# Substitutions in a minibinder against a DUF1273 protein

The target is a DUF1273 domain-containing protein from Bacillota.

Target sequence: MTVTFCGHRTLEHPVQVKSWLREVVCDLIGQGANTFLLGGYGAFDLMAAQIVHELKAEFPNIESTLVLAYLSTDVDLQLYDNSLYPPLENIPPRYAISRRNRWLVENSDIVVAYVQHSWGGAATTLSFAAHKGKPIIVYPNKLDA

Starting binder: MEEEIKEFLEEVFKKKKKIEFPSLLSDKKKYTFLLKMKHDKNGKIKEAELTVRDKDGKILISVFLKK

Structure prediction before any mutation:
């Protein structure tokens, strides 16, 4: 089972989000998740990468893959077991990130999301996941707000 | 074709700032590419594979290098 992540570049409540995300990832591993696809950009994606990396000590069969939007990158690869450049060579550079995000969703069985507003790349990717009928686990919005 | 792909993969191992697909494969309407890499614990790329498919998704060639 393959899991990907979709979230904003900034986190309002990082301690609470991290606690939630770790529980979600552990539960998914218990359901047979062994492959985690990551975009590697923004606070939510980096938090997800760190959690998966730490959980390898307890679950040595899980693997993380950084999915690149560009062939050349300065991203530190230490958090990831693998990296991958998907078929994007025909995509204008300004659309590469959105097409990489589409590829993440299309090649995953489930999406774990931190999306707090309706604009931006994370919201667009989440909407795409919904249109593809992918299972989605969403960090709760501020229900009392 | 294979030799040019091996040269490309050598550039990937070096993590050069500017990496481009081989010019022999530049007909973007005929080919798609999937590049896969494995890292060691220090984030250094130790394995790389480029898979080239035709427009119908069939594999034309796959080249693997290990350092």
């Amino acid at each position: 089972m393959t899991v990907t992540f979709c979230g904003h570049r900034t986190l309002e409540h990082p301690v609470q989000v991290k606690s939630w995300l770790r529980e979600v990832v552990c539960d998914l591993i218990g359901q047979g998740a062994n492959t985690f696809l990551l975009g590697g950009y923004g606070a939510f994606d980096l938090m997800a990468a760190q959690i998966v990396h730490e959980l390898k000590a307890e679950f040595p069969n899980i693997e993380s893959t950084l999915v690149l939007a560009y062939l050349s990158t300065d991203v530190d690869l230490q958090l990831y077991d693998n990296s991958l450049y998907p078929p994007l060579e025909n995509i204008p550079p300004r659309y590469a990130i959105s097409r990489r995000n589409r590829w993440l969703v299309e090649n995953s069985d489930i999406v774990v999301a931190y999306v707090q507003h309706s604009w931006g790349g994370a919201a667009t990717t989440l909407s795409f996941a919904a249109h593809k009928g992918k299972p989605i686990i969403v960090y709760p919005n501020k229900l009392d707000a | 074709m294979e030799e040019e792909i091996k040269e490309f993969l050598e550039e990937v191992f070096k993590k050069k700032k500017k990496i481009e697909f081989p010019s022999l494969l530049s007909d973007k309407k005929k080919y798609t590419f999937l590049l896969k890499m494995k890292h060691d614990k220090n984030g250094k790329i130790k394995e790389a594979e480029l898979t080239v498919r035709d427009k119908d998704g069939k594999i034309l060639i796959s080249v693997f290098l290990k350092k």

All structures and outcomes here are predicted by a model, and none has been measured.

## 1. What does L34F do on the binder's first strand?

L34F scores level with the starting design, which stays the current lead. Leucine touches only the target's L84, while the larger phenylalanine also reaches P86, P87 and W103. Meanwhile, the binder's L35 and K36 lose their packing against target Y85 and L84, so the gains and losses may cancel.

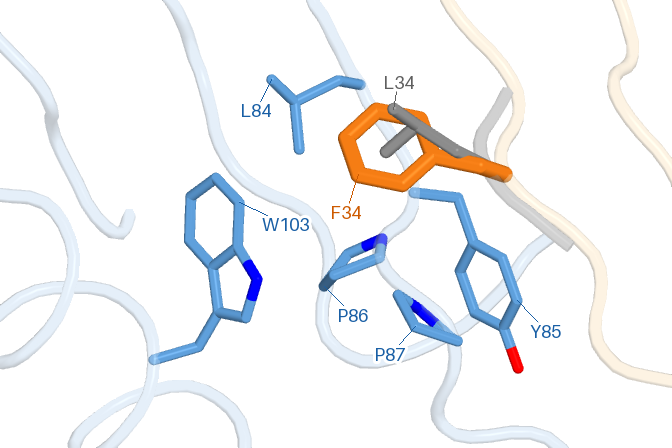
L34F beside target L84, Y85, P86, P87 and W103, with the old side chain gray, the new one orange and target residues blue. The close-ups each come from a single predicted structure, whose polar contacts are dashed; only those that persist from model to model count as bonds in the text.

## 2. How does K17Y fare in a binder loop?

The variant scores below the current lead. K17 hydrogen-bonds through its backbone to target S72, but tyrosine keeps no steady contact. Binder I19 also lets go of S72, and F8 and F21 leave target L71, while binder M1 settles against target L68, T73 and L77. The bulky ring may favor a different arrangement of this loop.

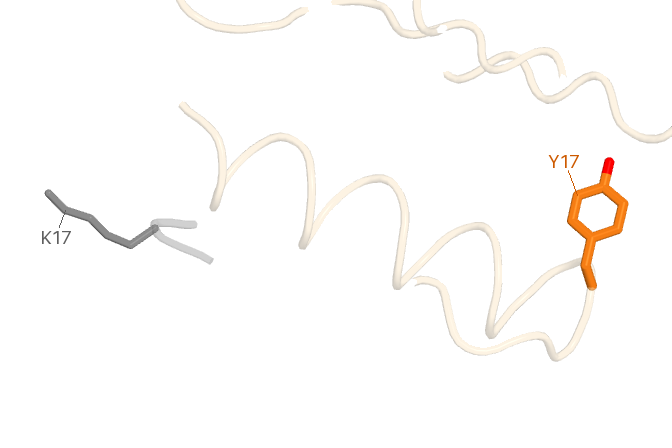
K17Y, with the old binder overlaid on the new pose and no target residue near enough to draw.

## 3. Does N42H matter?

N42H scores about the same as the current lead. Asparagine and histidine both just graze the target's Q78 from this binder loop, so there is probably little to gain or lose.

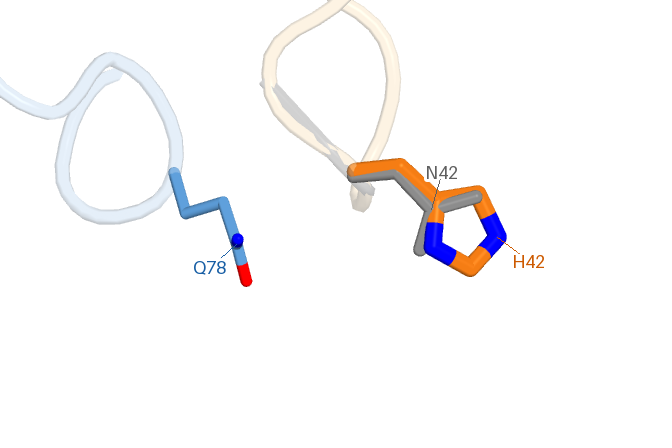
N42H near target Q78.

## 4. What happens with I19E?

This substitution scores far below the current lead. The binder's loop residue I19 rests against target L71 and makes a backbone hydrogen bond to S72, and glutamate does neither. Binder F8 and F21 lose L71 too, K17 loses S72, and M1 again moves onto target L68, T73 and L77. A charge likely disrupts the hydrophobic cluster around L71.

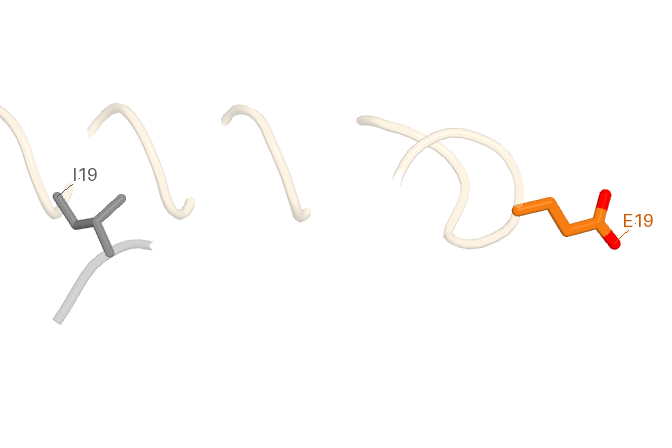
I19E, with the old binder superimposed on the new pose and no target residue in drawing range.

## 5. How does the first strand respond to L35F?

L35F scores below the current lead. Like leucine, phenylalanine pairs its backbone with target Y85 and lies against that residue, and it adds a contact with target L71. However, binder I45 loses target L77. The ring may shift the fit, though the contacts alone do not clearly explain the drop.

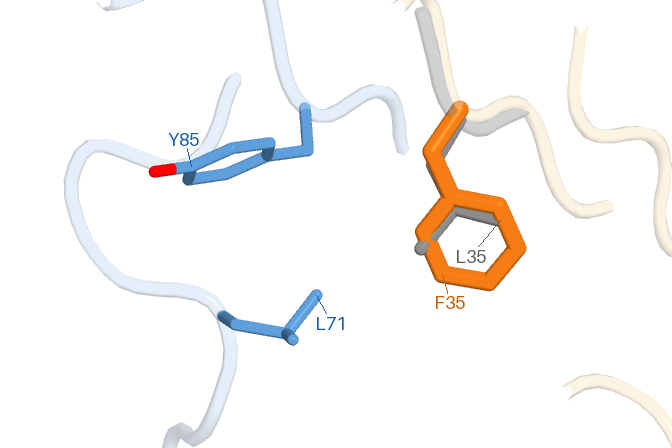
L35F with target L71 and Y85.

## 6. What about L34M?

The design scores on a par with the current lead. Methionine covers target L84 as leucine does, although binder L35 stops packing against target Y85. With leucine, phenylalanine and methionine faring alike, position 34 appears to accept a range of hydrophobic shapes.

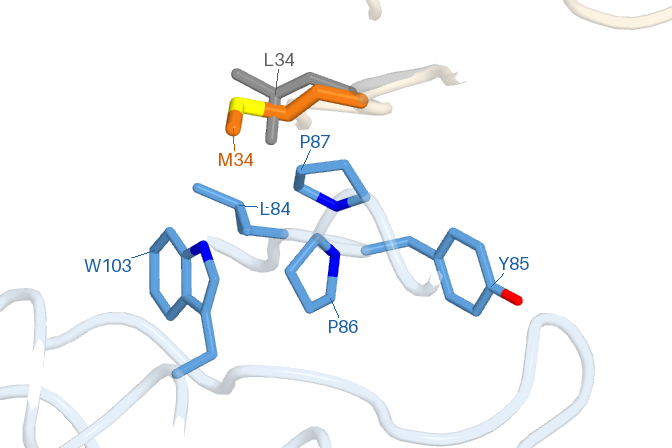
L34M beside target L84, Y85, P86, P87 and W103.

## 7. Does K18R make a difference?

It scores neither clearly above nor below the current lead. The substitution preserves the positive charge in this binder loop, and both side chains sit at the fringe of the interface, only brushing target S72.

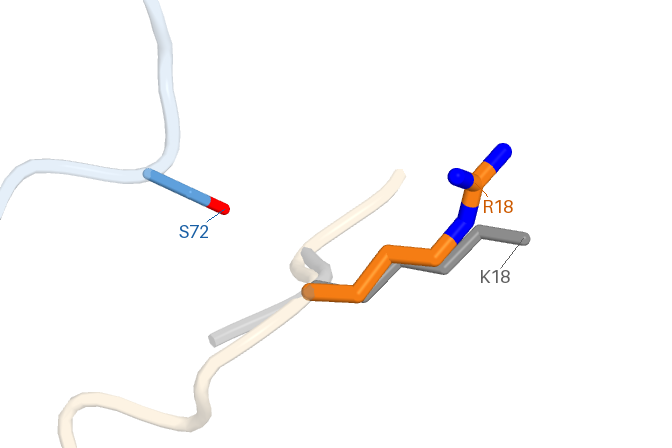
K18R near target S72.

## 8. What does the charge reversal E20K do?

E20K also scores about even with the current lead. The binder's glutamate only skims target L71, and lysine has no lasting contact. Although this loop position lies between I19 and F21, which both touch the target, its own charge seems to matter little.

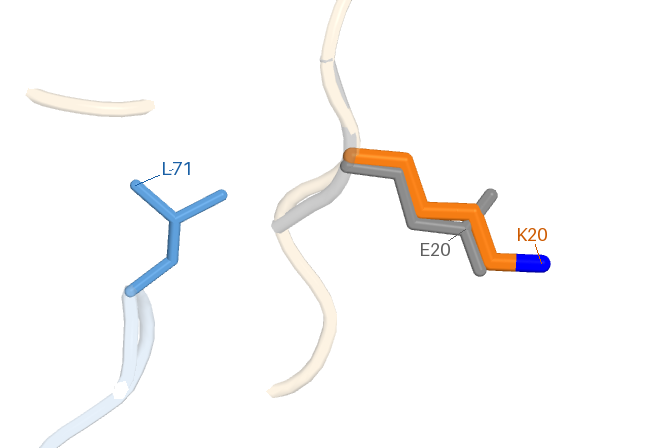
E20K near target L71.

## 9. How does L35E compare?

L35E scores far below the current lead. The backbone hydrogen bond between the binder's strand and target Y85 survives, but the side-chain packing against Y85 disappears. Strand pairing alone is evidently not enough, and a carboxylate probably pays a cost for shedding water beside target Y85 and L71.

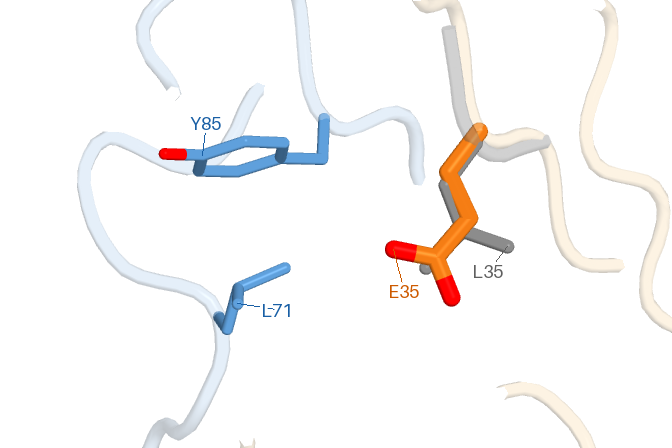
L35E with target L71 and Y85.

## 10. Further along the strand, what does M37I do?

The isoleucine version scores below the current lead. Methionine both pairs with the backbone of target S83 and packs against it, whereas isoleucine keeps only the pairing. Binder I45 also loses target L77. A side chain that branches close to the backbone may be unable to follow methionine's path.

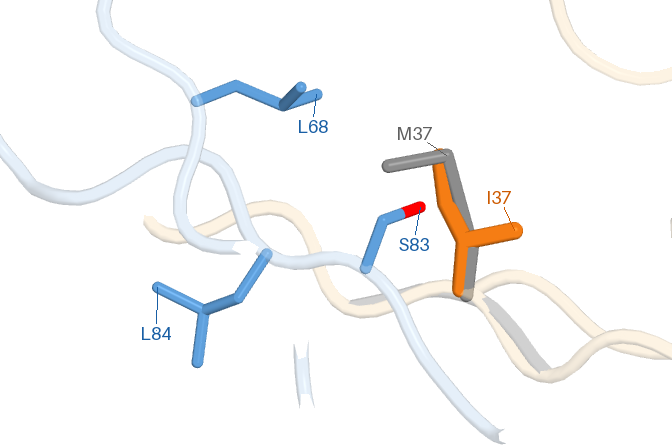
M37I among target L68, S83 and L84.

## 11. What comes of F33N?

F33N scores above the current lead and takes its place. On the binder's first strand, phenylalanine lies against target E89 and hydrogen-bonds to it through the backbone. Asparagine stays in contact and makes the bond with its side chain, while binder M37 gains target L84. A polar amide plausibly suits this acidic neighbor better than a nonpolar ring.

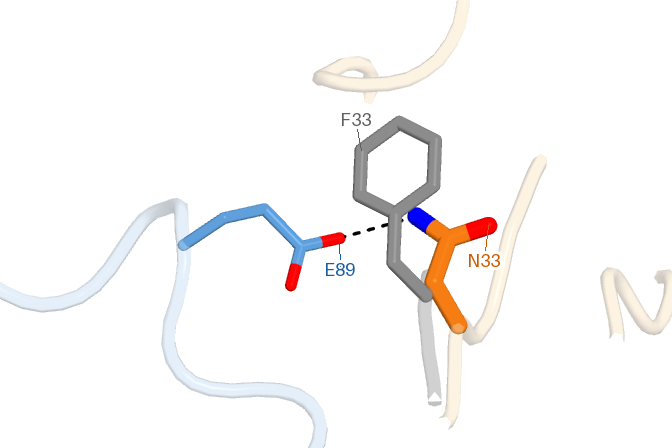
F33N next to target E89.

## 12. How does H39T turn out?

H39T scores below the current lead, which now carries N33. From the first strand, histidine touches target L77 and the stretch from Y80 to S83, hydrogen-bonding to all of these but N82. Threonine retains packing only with L77 and bonds only to Y80 and D81. Binder N42 gains a backbone bond to target Q78, but the shorter side chain at 39 seems unable to span the site.

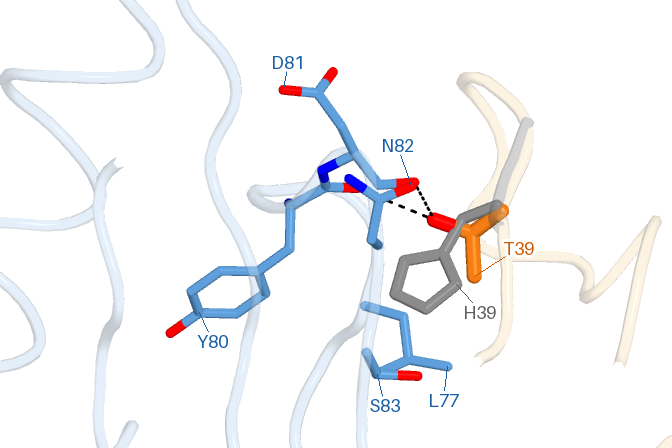
H39T among target L77, Y80, D81, N82 and S83.

## 13. What is the effect of S26R?

The design scores above the current lead, so R26 is carried forward with N33. In this binder loop, serine makes a backbone hydrogen bond to target N90. Arginine instead lies along target E89 and bonds to its backbone. Its reach likely helps, and its positive charge may suit the nearby acid, although no salt bridge is seen.

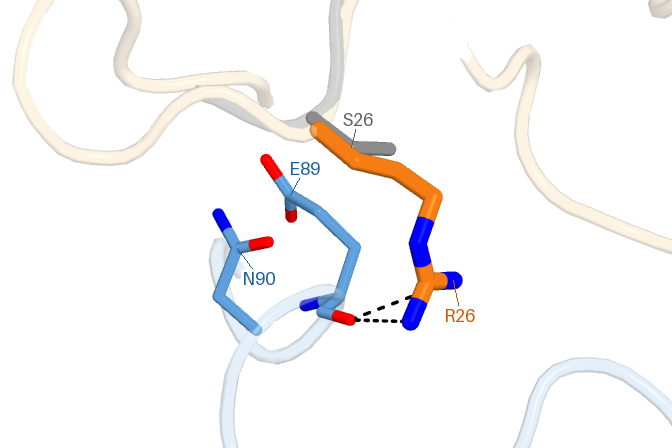
S26R beside target E89 and N90.

## 14. Where does M37F land?

It scores below the current lead. Phenylalanine keeps methionine's backbone pairing and packing with target S83 but loses L84. Binder L34 and K36 lose L84 as well, and H39 drops its bond to target L77. The rigid ring may nudge the strand out of its close fit.

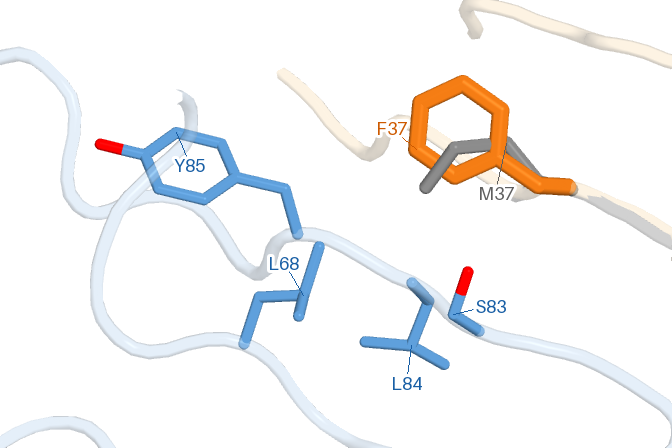
M37F among target L68, S83, L84 and Y85.

## 15. Does K36V change anything?

K36V scores much like the current lead and is not kept. Lysine and valine both lean against target L84 from the binder's strand. That contact probably needs only some hydrocarbon surface, which either can supply.

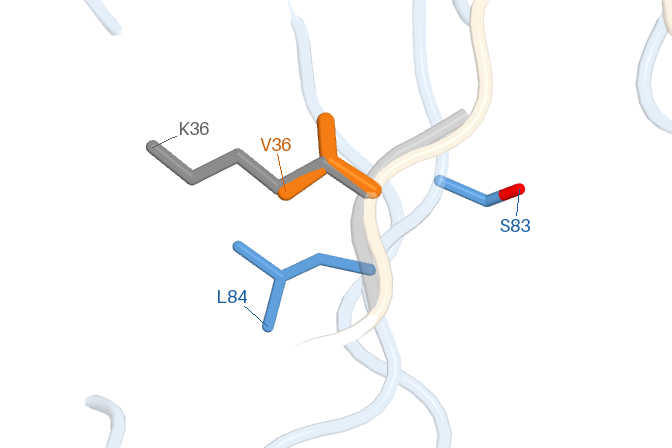
K36V beside target S83 and L84.

## 16. And what does M37R do?

M37R scores far below the current lead. Arginine keeps the backbone pairing with target S83 and adds a side-chain hydrogen bond to it, but loses methionine's packing against S83 and L84. Elsewhere, binder F8, K17 and R26 lose contacts with target L71, S72 and E89, respectively. Taken with the isoleucine and phenylalanine trials, this suggests that position 37 needs a side chain that is both flexible and uncharged.

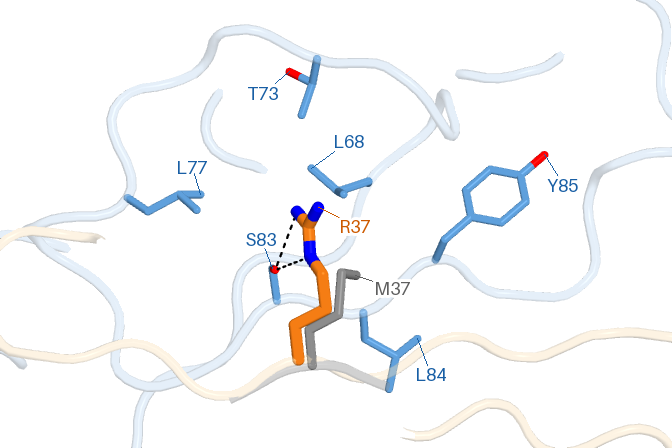
M37R among target L68, T73, L77, S83, L84 and Y85.

## What this target wants from a binder

The best design combines F33N and S26R. It scores far above the starting design, and its interface is predicted with confidence.

Final binder: MEEEIKEFLEEVFKKKKKIEFPSLLRDKKKYTNLLKMKHDKNGKIKEAELTVRDKDGKILISVFLKK

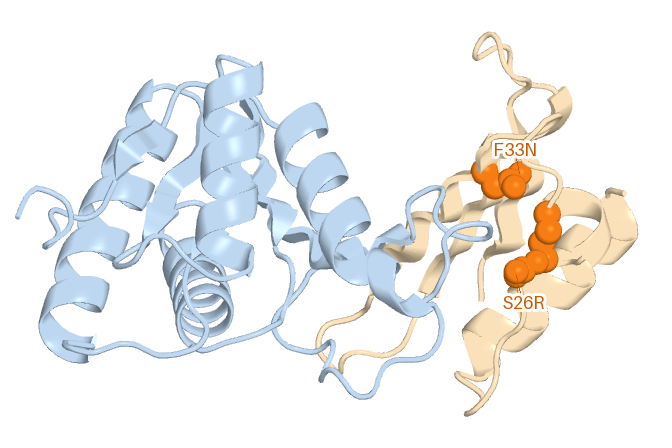
The final complex, with the target pale blue, the binder pale orange and the side chains that differ from the start as orange spheres.

The predictions favor a binder strand that pairs with the target's backbone at Y85, S83 and D81, through binder positions 35, 37 and 39. Among the residues tried, these positions do best with a medium-sized hydrophobic leucine, a flexible methionine and a histidine able to make several hydrogen bonds, respectively.

Around target L71, the predictions favor keeping the hydrophobic cluster of binder F8, I19 and F21, along with the backbone bonds from K17 and I19 to target S72. At target E89, they favor hydrogen-bond donors, with asparagine at binder position 33 and arginine at 26. Binder positions 18, 20, 34, 36 and 42 tolerate the substitutions tried.

The largest predicted penalties come from placing a charge at binder position 19, 35 or 37. Aromatic rings at 17, 35 or 37, isoleucine at 37 and threonine at 39 are also disfavored, even where they add a contact.